# Mutating an antibody Fv against the protease Prp

A tyrosine on a β-strand, with an aspartate and a glutamate close by, marks this site on Prp, a ribosomal processing cysteine protease from Clostridia. Every structure and binding outcome here is computed rather than measured.

Target sequence: MITVNIVRDKSGFIWQYIVDGHAGYDEAGKDIICAAVTAVAYTGINALMELAGIKSYGLENGYMICSVPTDISPELKEKVSIILETVAVGFKQLELSYGDYVTVLDEEV

Starting Fv: VH: QITLKESGPTLVKPTQTLTLTCTFSGFSEDDEFAVDSWIRQPPGKALEWLASIVGDTPAHYNPSLKSRLTVTKDTSKNQVVLTMTNMDPVDTATYYCARRRNGALGYWGQGTLVTVSS VL: DIQMTQSPSSLSTSVGDRVTITCRASQDYNDRLAWYQQKPGKAPKLLIYDATNLQSGVASRFSGSGSGTDFTFTISSLQPEDVATYFCQQSLGIKFTFGQGTKLEIK

Modelled complex:
Amino acid sequence: MITVNIVRDKSGFIWQYIVDGHAGYDEAGKDIICAAVTAVAYTGINALMELAGIKSYGLENGYMICSVPTDISPELKEKVSIILETVAVGFKQLELSYGDYVTVLDEEV
Amino acid sequence: QITLKESGPTLVKPTQTLTLTCTFSGFSEDDEFAVDSWIRQPPGKALEWLASIVGDTPAHYNPSLKSRLTVTKDTSKNQVVLTMTNMDPVDTATYYCARRRNGALGYWGQGTLVTVSS
Amino acid sequence: DIQMTQSPSSLSTSVGDRVTITCRASQDYNDRLAWYQQKPGKAPKLLIYDATNLQSGVASRFSGSGSGTDFTFTISSLQPEDVATYFCQQSLGIKFTFGQGTKLEIK
Repeated sequence: MITVNIVRDKSGFIWQYIVDGHAGYDEAGKDIICAAVTAVAYTGINALMELAGIKSYGLENGYMICSVPTDISPELKEKVSIILETVAVGFKQLELSYGDYVTVLDEEV
Repeated sequence: QITLKESGPTLVKPTQTLTLTCTFSGFSEDDEFAVDSWIRQPPGKALEWLASIVGDTPAHYNPSLKSRLTVTKDTSKNQVVLTMTNMDPVDTATYYCARRRNGALGYWGQGTLVTVSS
Repeated sequence: DIQMTQSPSSLSTSVGDRVTITCRASQDYNDRLAWYQQKPGKAPKLLIYDATNLQSGVASRFSGSGSGTDFTFTISSLQPEDVATYFCQQSLGIKFTFGQGTKLEIK
């Protein structure tokens, strides 16, 4: 199973998402659920880099973390919010479609 | 290759605040995204995860202890600091810091025993 | 609310015996399950990660299996130096949950 953590501050602003694990739907290289989750995760990472100028992510085998600096301007924060809420919508749609393989946790820290 | 070492007081009175520091030694190009954790173990009991932090971003806490815990990371000093308020004798434990590798805690400090008594 | 149920809580057996320890997760999260060895007064040592992968420098008599909610740790032939407490651990991203431990002794 893949677990996706959407991490918000007290105002509801998403500043981090974490993708961890393997779906176990099919073999590595053929797992369409892993591929779908990976596509959504990289969309967020790449959109932050290309549209917001933010390059803040870490990768490990079966693990991806994307974090946004907390000291960004209000204008940049609004752009980041749209990007990361879009990514969260994508992950939640995958959970709806593949709930036996993908779990999304929406958490405040 | 990194090494971790916990430092701080070994004896604390009830109601006092505990502050522990984990100091990292060794080079790592990925320290900005490293996942560092605090874990405790009461004598003869199971390990309990307290908190994790990634770089200088806000930490994640064990929900049962969240109101008492603060974890920060100072990357310029290679230090992760745990603060735990309102200490009680049940908080007597060995406190460890650890770093995530391959989805598990691959690197551990030696641990420091903190005794809470009057 | 992650709970790990580890069994048995203690085990006493002979050098050369096969040892089996089980861990059950309260729900299926992922296969990010680790096994640790802890000797008295020492920090835990990682033996197995991702349920089945042997950590570098760990003896081949140690192995892990299982997936989903049911995981097994095996020592193929117990050695005197394997006297320790063994813990399973599930990770959920950067959060961790530990089993209660299995104390392993030699008769």

Numbering runs sequentially along each chain. Antibody residues are marked VH or VL, and unmarked residues belong to Prp, including that tyrosine, Tyr63, and its neighbours Asp20 and Glu60. Each design is made from the best so far, called the reference, and compared with it.

1. VH Thr57 rests on Trp15, while VH Arg100 forms salt bridges with Asp20 and Glu60 and lies against Tyr63. Is VH Thr57→Ser + VH Arg100→Glu predicted to bind more strongly or more weakly than the starting Fv? Far more weakly, with no reliable bound arrangement. Placing a carboxylate beside two acids probably causes repulsion, although the serine may share the blame.

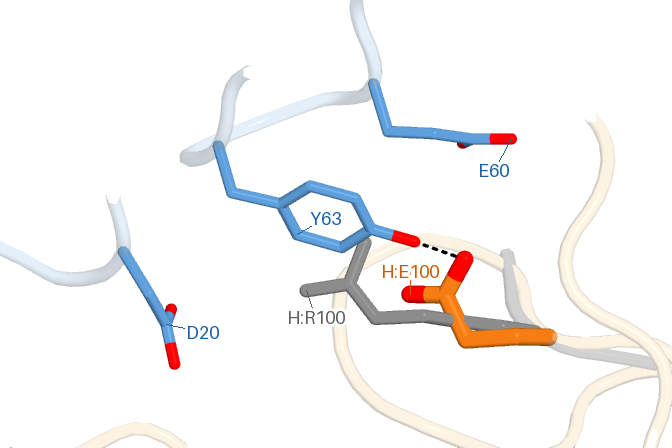
VH Arg100→Glu, with the old side chain gray, the new one orange, and target residues Asp20, Glu60 and Tyr63 blue. Here and below, any dashes link polar atoms that lie close in one sampled model; a bond that most other predictions lack is treated as absent in the text.

2. VH Arg100→Tyr replaces the same salt-bridging arginine with a neutral ring. Is that a predicted help, a hindrance, or neither? A hindrance. The ring still meets Tyr63, as VH Val35 now does, but both salt bridges go, along with a backbone hydrogen bond from VL Gly93 to Asp20. Packing apparently cannot replace positive charge here.

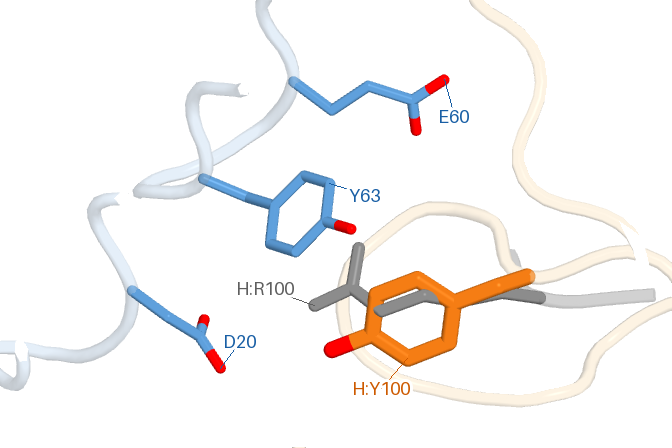
VH Arg100→Tyr beside Asp20, Glu60 and Tyr63.

3. The adjacent VH Arg101 only grazes Glu60. Would VH Arg101→Gly be preferred over the reference? No; neither is predicted to bind better. Glycine also grazes Glu60, and backbone hydrogen bonds from VH Asn102 to Glu60 and VL Gly93 to Asp20 disappear without evident cost. This arginine seems to contribute much less than its neighbour.

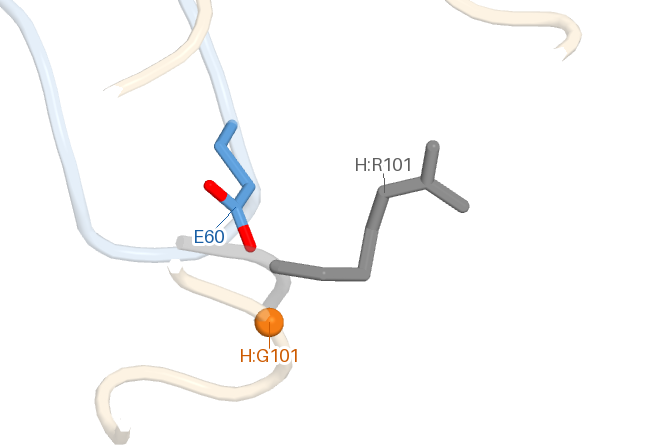
VH Arg101→Gly near Glu60.

4. VH Val35 just reaches Tyr63. Is VH Val35→Tyr a stronger or weaker binder in the model? Neither, about on par. The larger side chain settles against Tyr63, and VL Arg32 picks up Gly21, but the added contact brings no clear benefit. The starting Fv remains the reference.

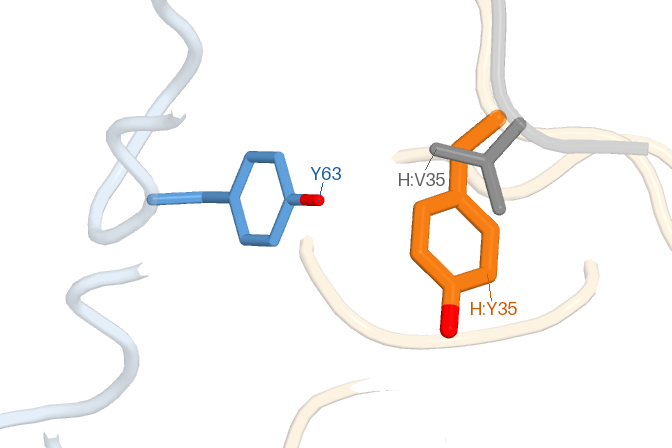
VH Val35→Tyr beside Tyr63.

5. VH Val35→Leu + VH His60→Asn alters that light contact with Tyr63 and a histidine that touches Val7 and Val109 and hydrogen-bonds to Gln16. What is the computed verdict: help, hindrance, or neither? A help, and this becomes the reference. VH Asn60 keeps the Gln16 bond and meets Trp15, while VH Leu35 brushes Tyr63 and Ile65. VH Thr57 gains Ser67 and Val68, and VH Lys66 bonds to the Val109 backbone, though contacts with Gly58 and Asp20 are lost. A smaller polar residue may let CDR-H2 seat better, but the mutations' effects are not separated.

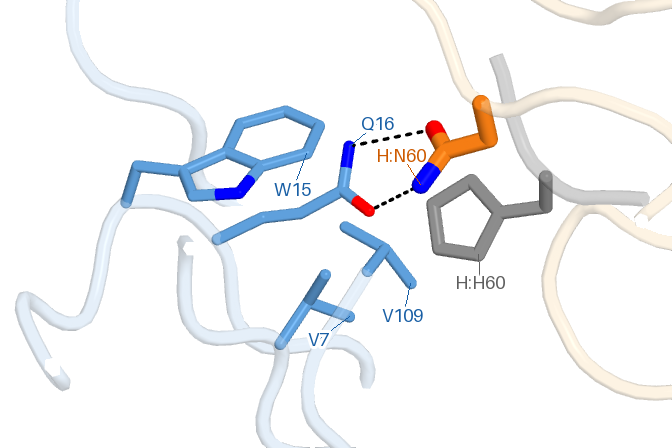
VH His60→Asn among Val7, Trp15, Gln16 and Val109.

6. VH Phe33 now lies along Lys55, Ser56 and Tyr57, and VH Val54 touches Ile65. Would VH Phe33→Leu + VH Val54→Thr be preferred for engaging Prp? No, the reference is predicted to bind better. Leucine loses Lys55, while threonine keeps Ile65 and adds a hydrogen bond to Ser67. That bond may not repay the loss of nonpolar surface across the two positions.

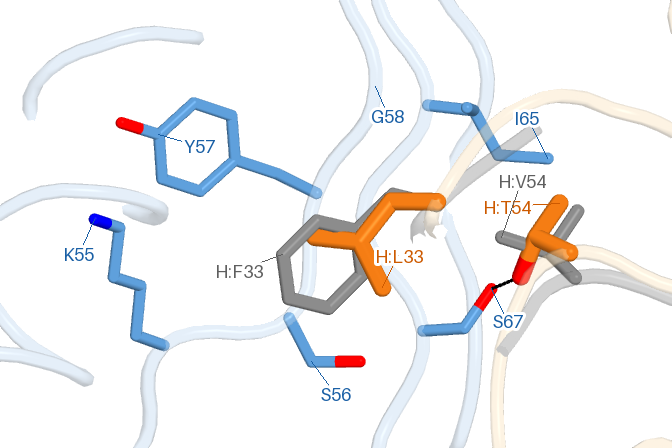
VH Phe33→Leu + VH Val54→Thr with Lys55 through Gly58, Ile65 and Ser67.

7. VH Phe33→Leu + VH Asn60→Ser changes the same ring and the asparagine that contacts Trp15 and Gln16. Is modelled binding stronger or weaker? Much weaker, and the Fv cannot be placed with confidence. Serine may be too short to reach Gln16, compounding the loss of the ring, but there are no dependable contacts to confirm this.

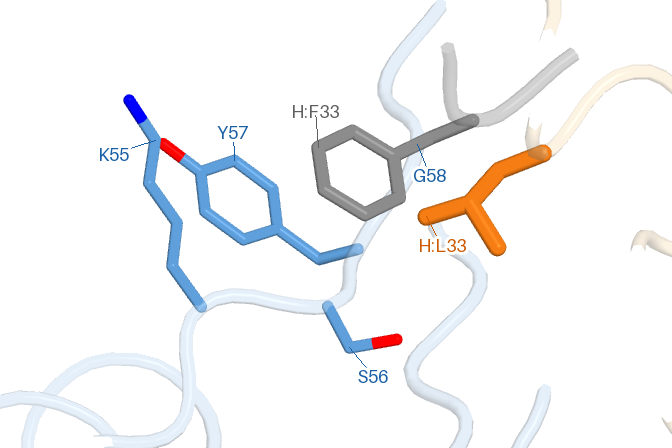
VH Phe33→Leu beside Lys55, Ser56, Tyr57 and Gly58.

8. VH Leu35 brushes Tyr63 and Ile65, and VH Asn60 bonds to Gln16 beside Trp15. Does VH Leu35→Thr + VH Asn60→Phe help or hinder predicted binding? It hinders greatly. Threonine only skims Tyr63. Phenylalanine contacts Val7, Trp15 and Val109 but gives up the Gln16 bond, and the contacts that VH Thr57 and VH Lys66 gained in design 5 vanish. The ring may displace the loop, though this pair alone cannot establish that.

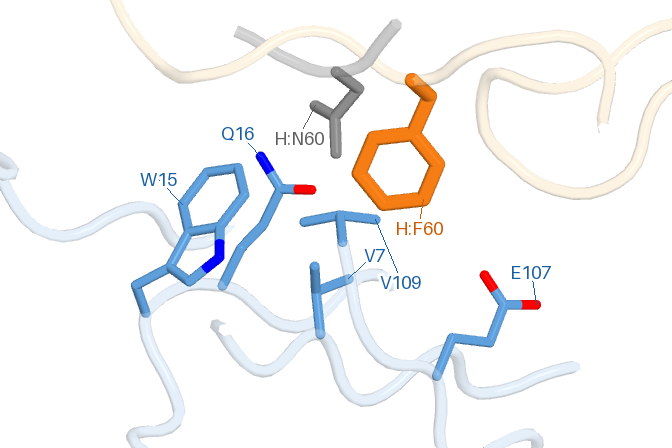
VH Asn60→Phe among Val7, Trp15, Gln16, Glu107 and Val109.

9. VH Phe33→Gln puts an amide in place of the ring along Lys55, Ser56 and Tyr57. Would it be preferred over the reference? No, the reference has the better computed binding. Glutamine retains Ser56 and Tyr57 and bonds to the Tyr57 backbone, but loses Lys55. A broad nonpolar face seems worth more here than an added hydrogen bond.

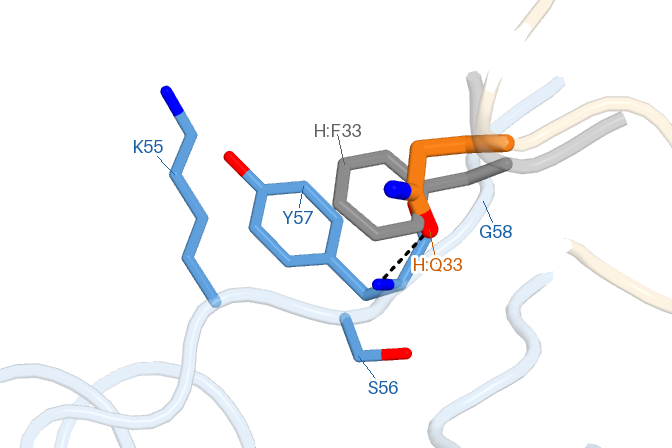
VH Phe33→Gln with Lys55, Ser56, Tyr57 and Gly58.

10. VH Thr57 sits against Ser67, Val68 and Pro69, while VL Asp50 scarcely reaches Asn61. Is VH Thr57→Leu + VL Asp50→Asn expected to be a stronger or weaker binder? Weaker. Leucine keeps Ser67 but otherwise shifts to Ser56 and Tyr57, VH Phe33 loses Ser56, and VL Asn50 makes no lasting contact. Leucine may be too large for the threonine's niche, although the VL mutation could also contribute.

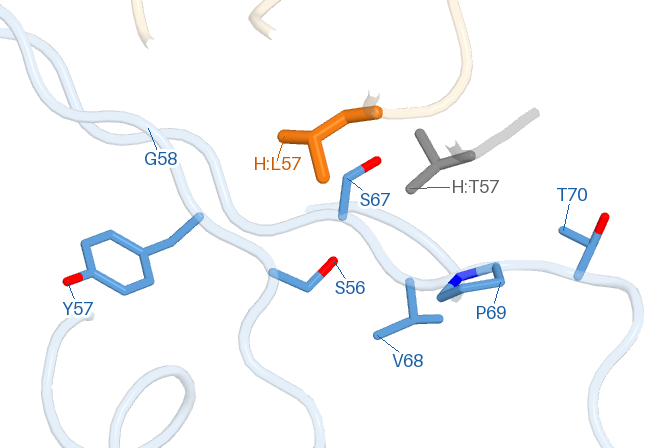
VH Thr57→Leu with Ser56 through Gly58 and Ser67 through Thr70.

11. VH Arg101 grazes Glu60, and VL Ile94 rests on Ile18. Is VH Arg101→His + VL Ile94→Asn a help, a hindrance, or neither? A predicted help, and both mutations enter the reference. VL Asn94 keeps Ile18 and adds a hydrogen bond to Tyr63, VH His101 stays marginal, and VH Asn60 loses Trp15. Giving the tyrosine a polar partner is a plausible explanation, but neither mutation is tested alone.

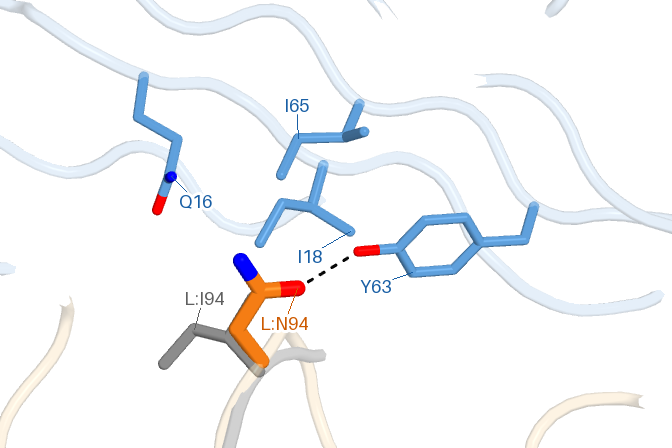
VL Ile94→Asn among Gln16, Ile18, Tyr63 and Ile65.

12. VH Asp56 lies at the fringe of Pro69 and Thr70. Would VH Asp56→Asn be preferred over the reference? No; their predicted binding is about equal. A hydrogen bond forms with Thr70, but it joins backbone to backbone, and the side chain's charge appears to matter little.

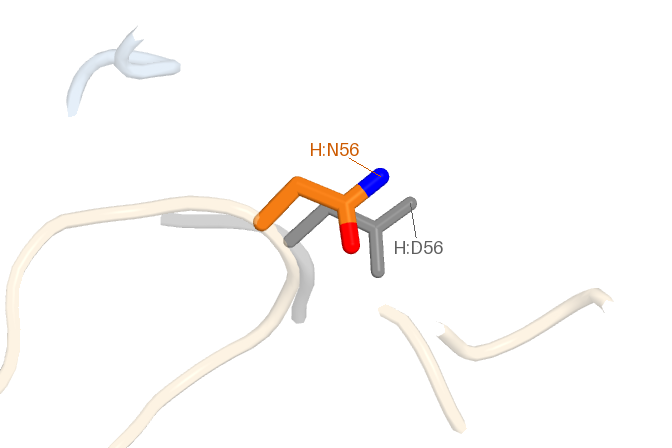
VH Asp56→Asn, with no target residue near enough to draw.

13. VH Pro58 nestles against Trp15 and Thr70, and VL Asn30 lightly touches Asp20. Does VH Pro58→Phe + VL Asn30→Leu give stronger or weaker computed binding? Far weaker, and no trustworthy complex emerges. Replacing a compact, rigid proline with a bulky ring could disrupt CDR-H2, while leucine is an unlikely partner for an acid. Either could be responsible.

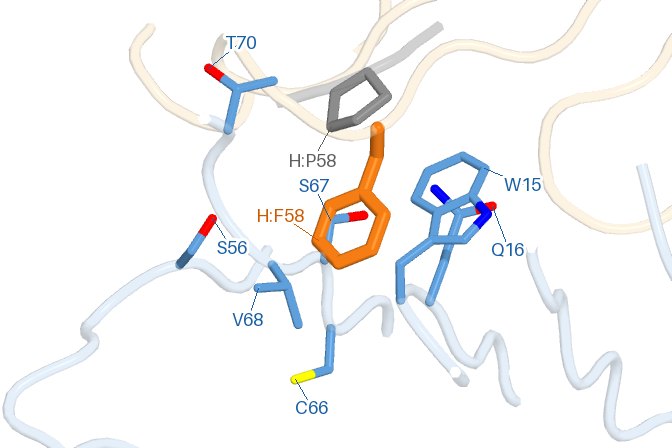
VH Pro58→Phe laid onto the reference's pose, with target residues including Trp15, Gln16, Val68 and Thr70.

14. VH Asn60→Phe, this time alone, replaces the amide bonded to Gln16. Is it a help or a hindrance in the model? A large hindrance. The ring again contacts Val7, Trp15 and Val109 without bonding to Gln16. VH Thr57 moves from Ser67 and Val68 to Trp15, and VH Lys66 loses its Val109 bond. New contacts, including a bond from VL Asn94 to Gln16, do not compensate. Phenylalanine thus does harm by itself, probably by unseating the loop.

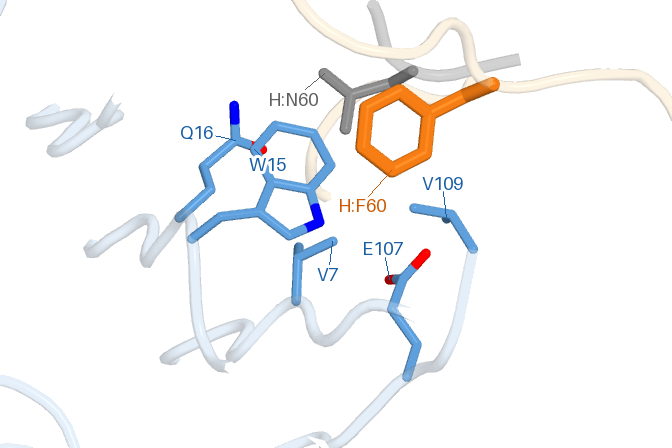
VH Asn60→Phe beside Val7, Trp15, Gln16, Glu107 and Val109.

15. VH Leu35 makes only glancing contact with Tyr63, as VH His101 does with Glu60. Would VH Leu35→Ile + VH His101→Arg be preferred? No; neither it nor the reference is expected to bind better. Isoleucine fits against Tyr63 and Ile65, and the arginine stays peripheral. Tyr63 exchanges a hydrogen bond with VH Arg100 for one with the VL Gly93 backbone, perhaps an even trade.

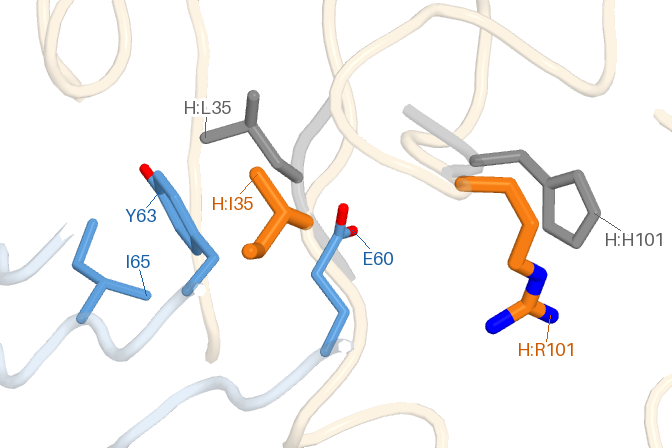
VH Leu35→Ile + VH His101→Arg with Glu60, Tyr63 and Ile65.

16. VH Gly55 has no consistent contact with Prp. Is VH Gly55→Thr a stronger or weaker binder? Neither, by prediction. Threonine finds no partner either, so the loop appears to tolerate a side chain here without profiting from it.

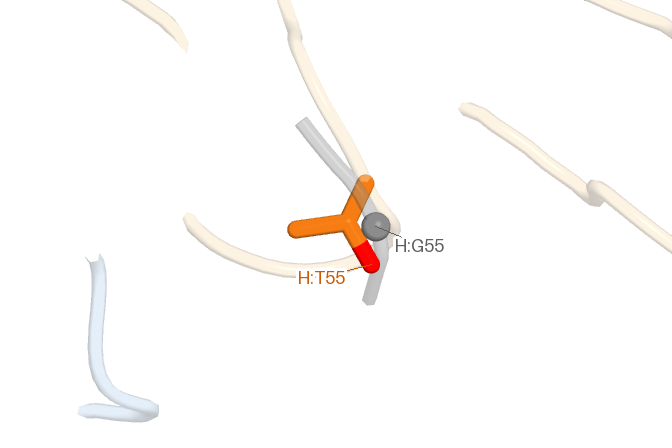
VH Gly55→Thr, with no target residue close enough to show.

17. VH Asp56 skims Pro69 and Thr70, while VH Thr57 rests on Ser67 and Val68. What is the verdict on VH Asp56→Asn + VH Thr57→Val? A large predicted hindrance. Valine touches Ser67 and Pro69, and the asparagine has no stable partner. VH Pro58 gains Pro69, but VH Phe33 loses Ser56 and VH Lys66 its Val109 bond. Since VH Asp56→Asn alone is neutral, suspicion falls on valine or the combination. Valine nearly matches threonine in shape, suggesting that the hydroxyl matters.

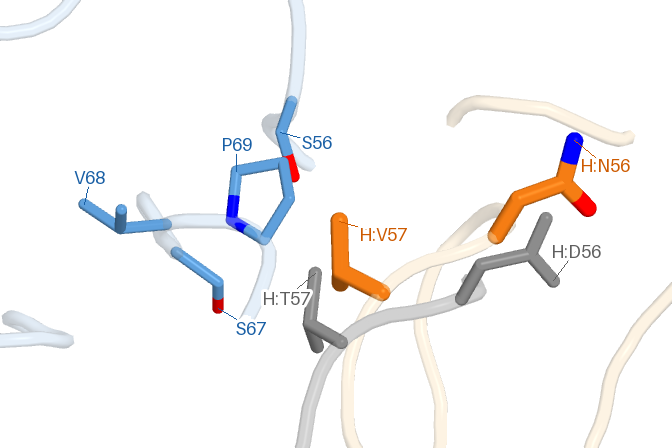
VH Asp56→Asn + VH Thr57→Val near Ser56, Ser67, Val68 and Pro69.

18. In the reference, still design 11, VH Val54 touches Ile65. Would VH Val54→Trp be preferred for engaging Prp? Yes, it is predicted to bind better and is kept. The indole spans Ser56, Tyr57, Gly58, Ile65 and Ser67. VH Phe33 gives up Ser56 and Tyr57, and VH Gly103 loses a backbone hydrogen bond to Glu60. Covering this patch with one broad ring system probably outweighs those losses.

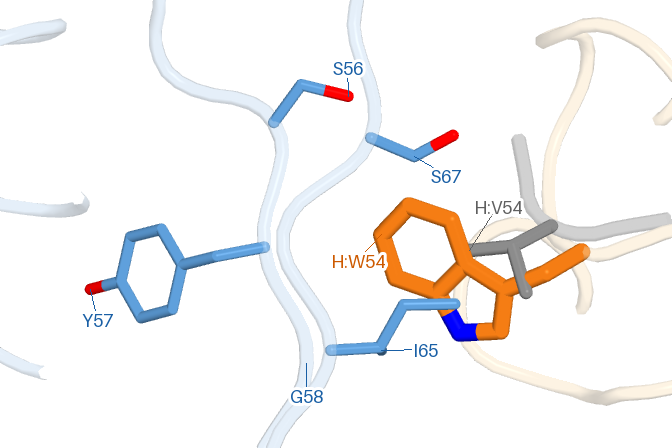
VH Val54→Trp with Ser56, Tyr57, Gly58, Ile65 and Ser67.

The best overall is design 18, carrying VH Val35→Leu + VH Val54→Trp + VH His60→Asn + VH Arg101→His + VL Ile94→Asn. Its interface is modelled with confidence, and it is predicted to bind far better than the starting Fv.

Final Fv: VH: QITLKESGPTLVKPTQTLTLTCTFSGFSEDDEFALDSWIRQPPGKALEWLASIWGDTPANYNPSLKSRLTVTKDTSKNQVVLTMTNMDPVDTATYYCARRHNGALGYWGQGTLVTVSS VL: DIQMTQSPSSLSTSVGDRVTITCRASQDYNDRLAWYQQKPGKAPKLLIYDATNLQSGVASRFSGSGSGTDFTFTISSLQPEDVATYFCQQSLGNKFTFGQGTKLEIK

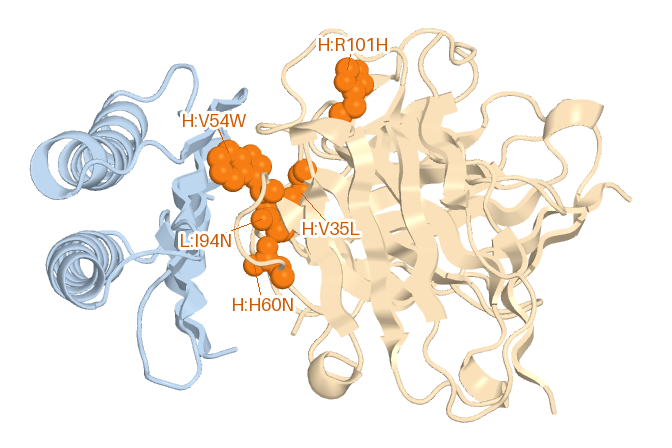
The final complex, with Prp pale blue, the Fv pale orange, and side chains that differ from the start as orange spheres.

For this target, the predictions favor positive charges opposite its acids. In the final model VH Arg100 pairs with Glu60, VL Arg32 with Asp20 and VL Lys95 with Glu107, though only the first is probed by mutation. Tyr63 takes hydrogen bonds from VH Arg100 and VL Asn94, the latter introduced as half of a pair.

Along CDR-H2, they favor a broad aromatic at VH 54 over Ile65 and Tyr57, threonine at VH 57 to bond with Ser67, and a compact amide at VH 60 for Gln16. VH Pro58, against Trp15, is probably worth keeping. Phenylalanine is preferred at VH 33, at least until VH Trp54 takes over its contacts, whereas VH 35, 55, 56 and 101 each tolerate some change.

The predictions argue against removing the positive charge at VH 100, putting phenylalanine at VH 60 and, less certainly, making VH 57 purely nonpolar. An extra contact or hydrogen bond should always be weighed against what the mutation displaces.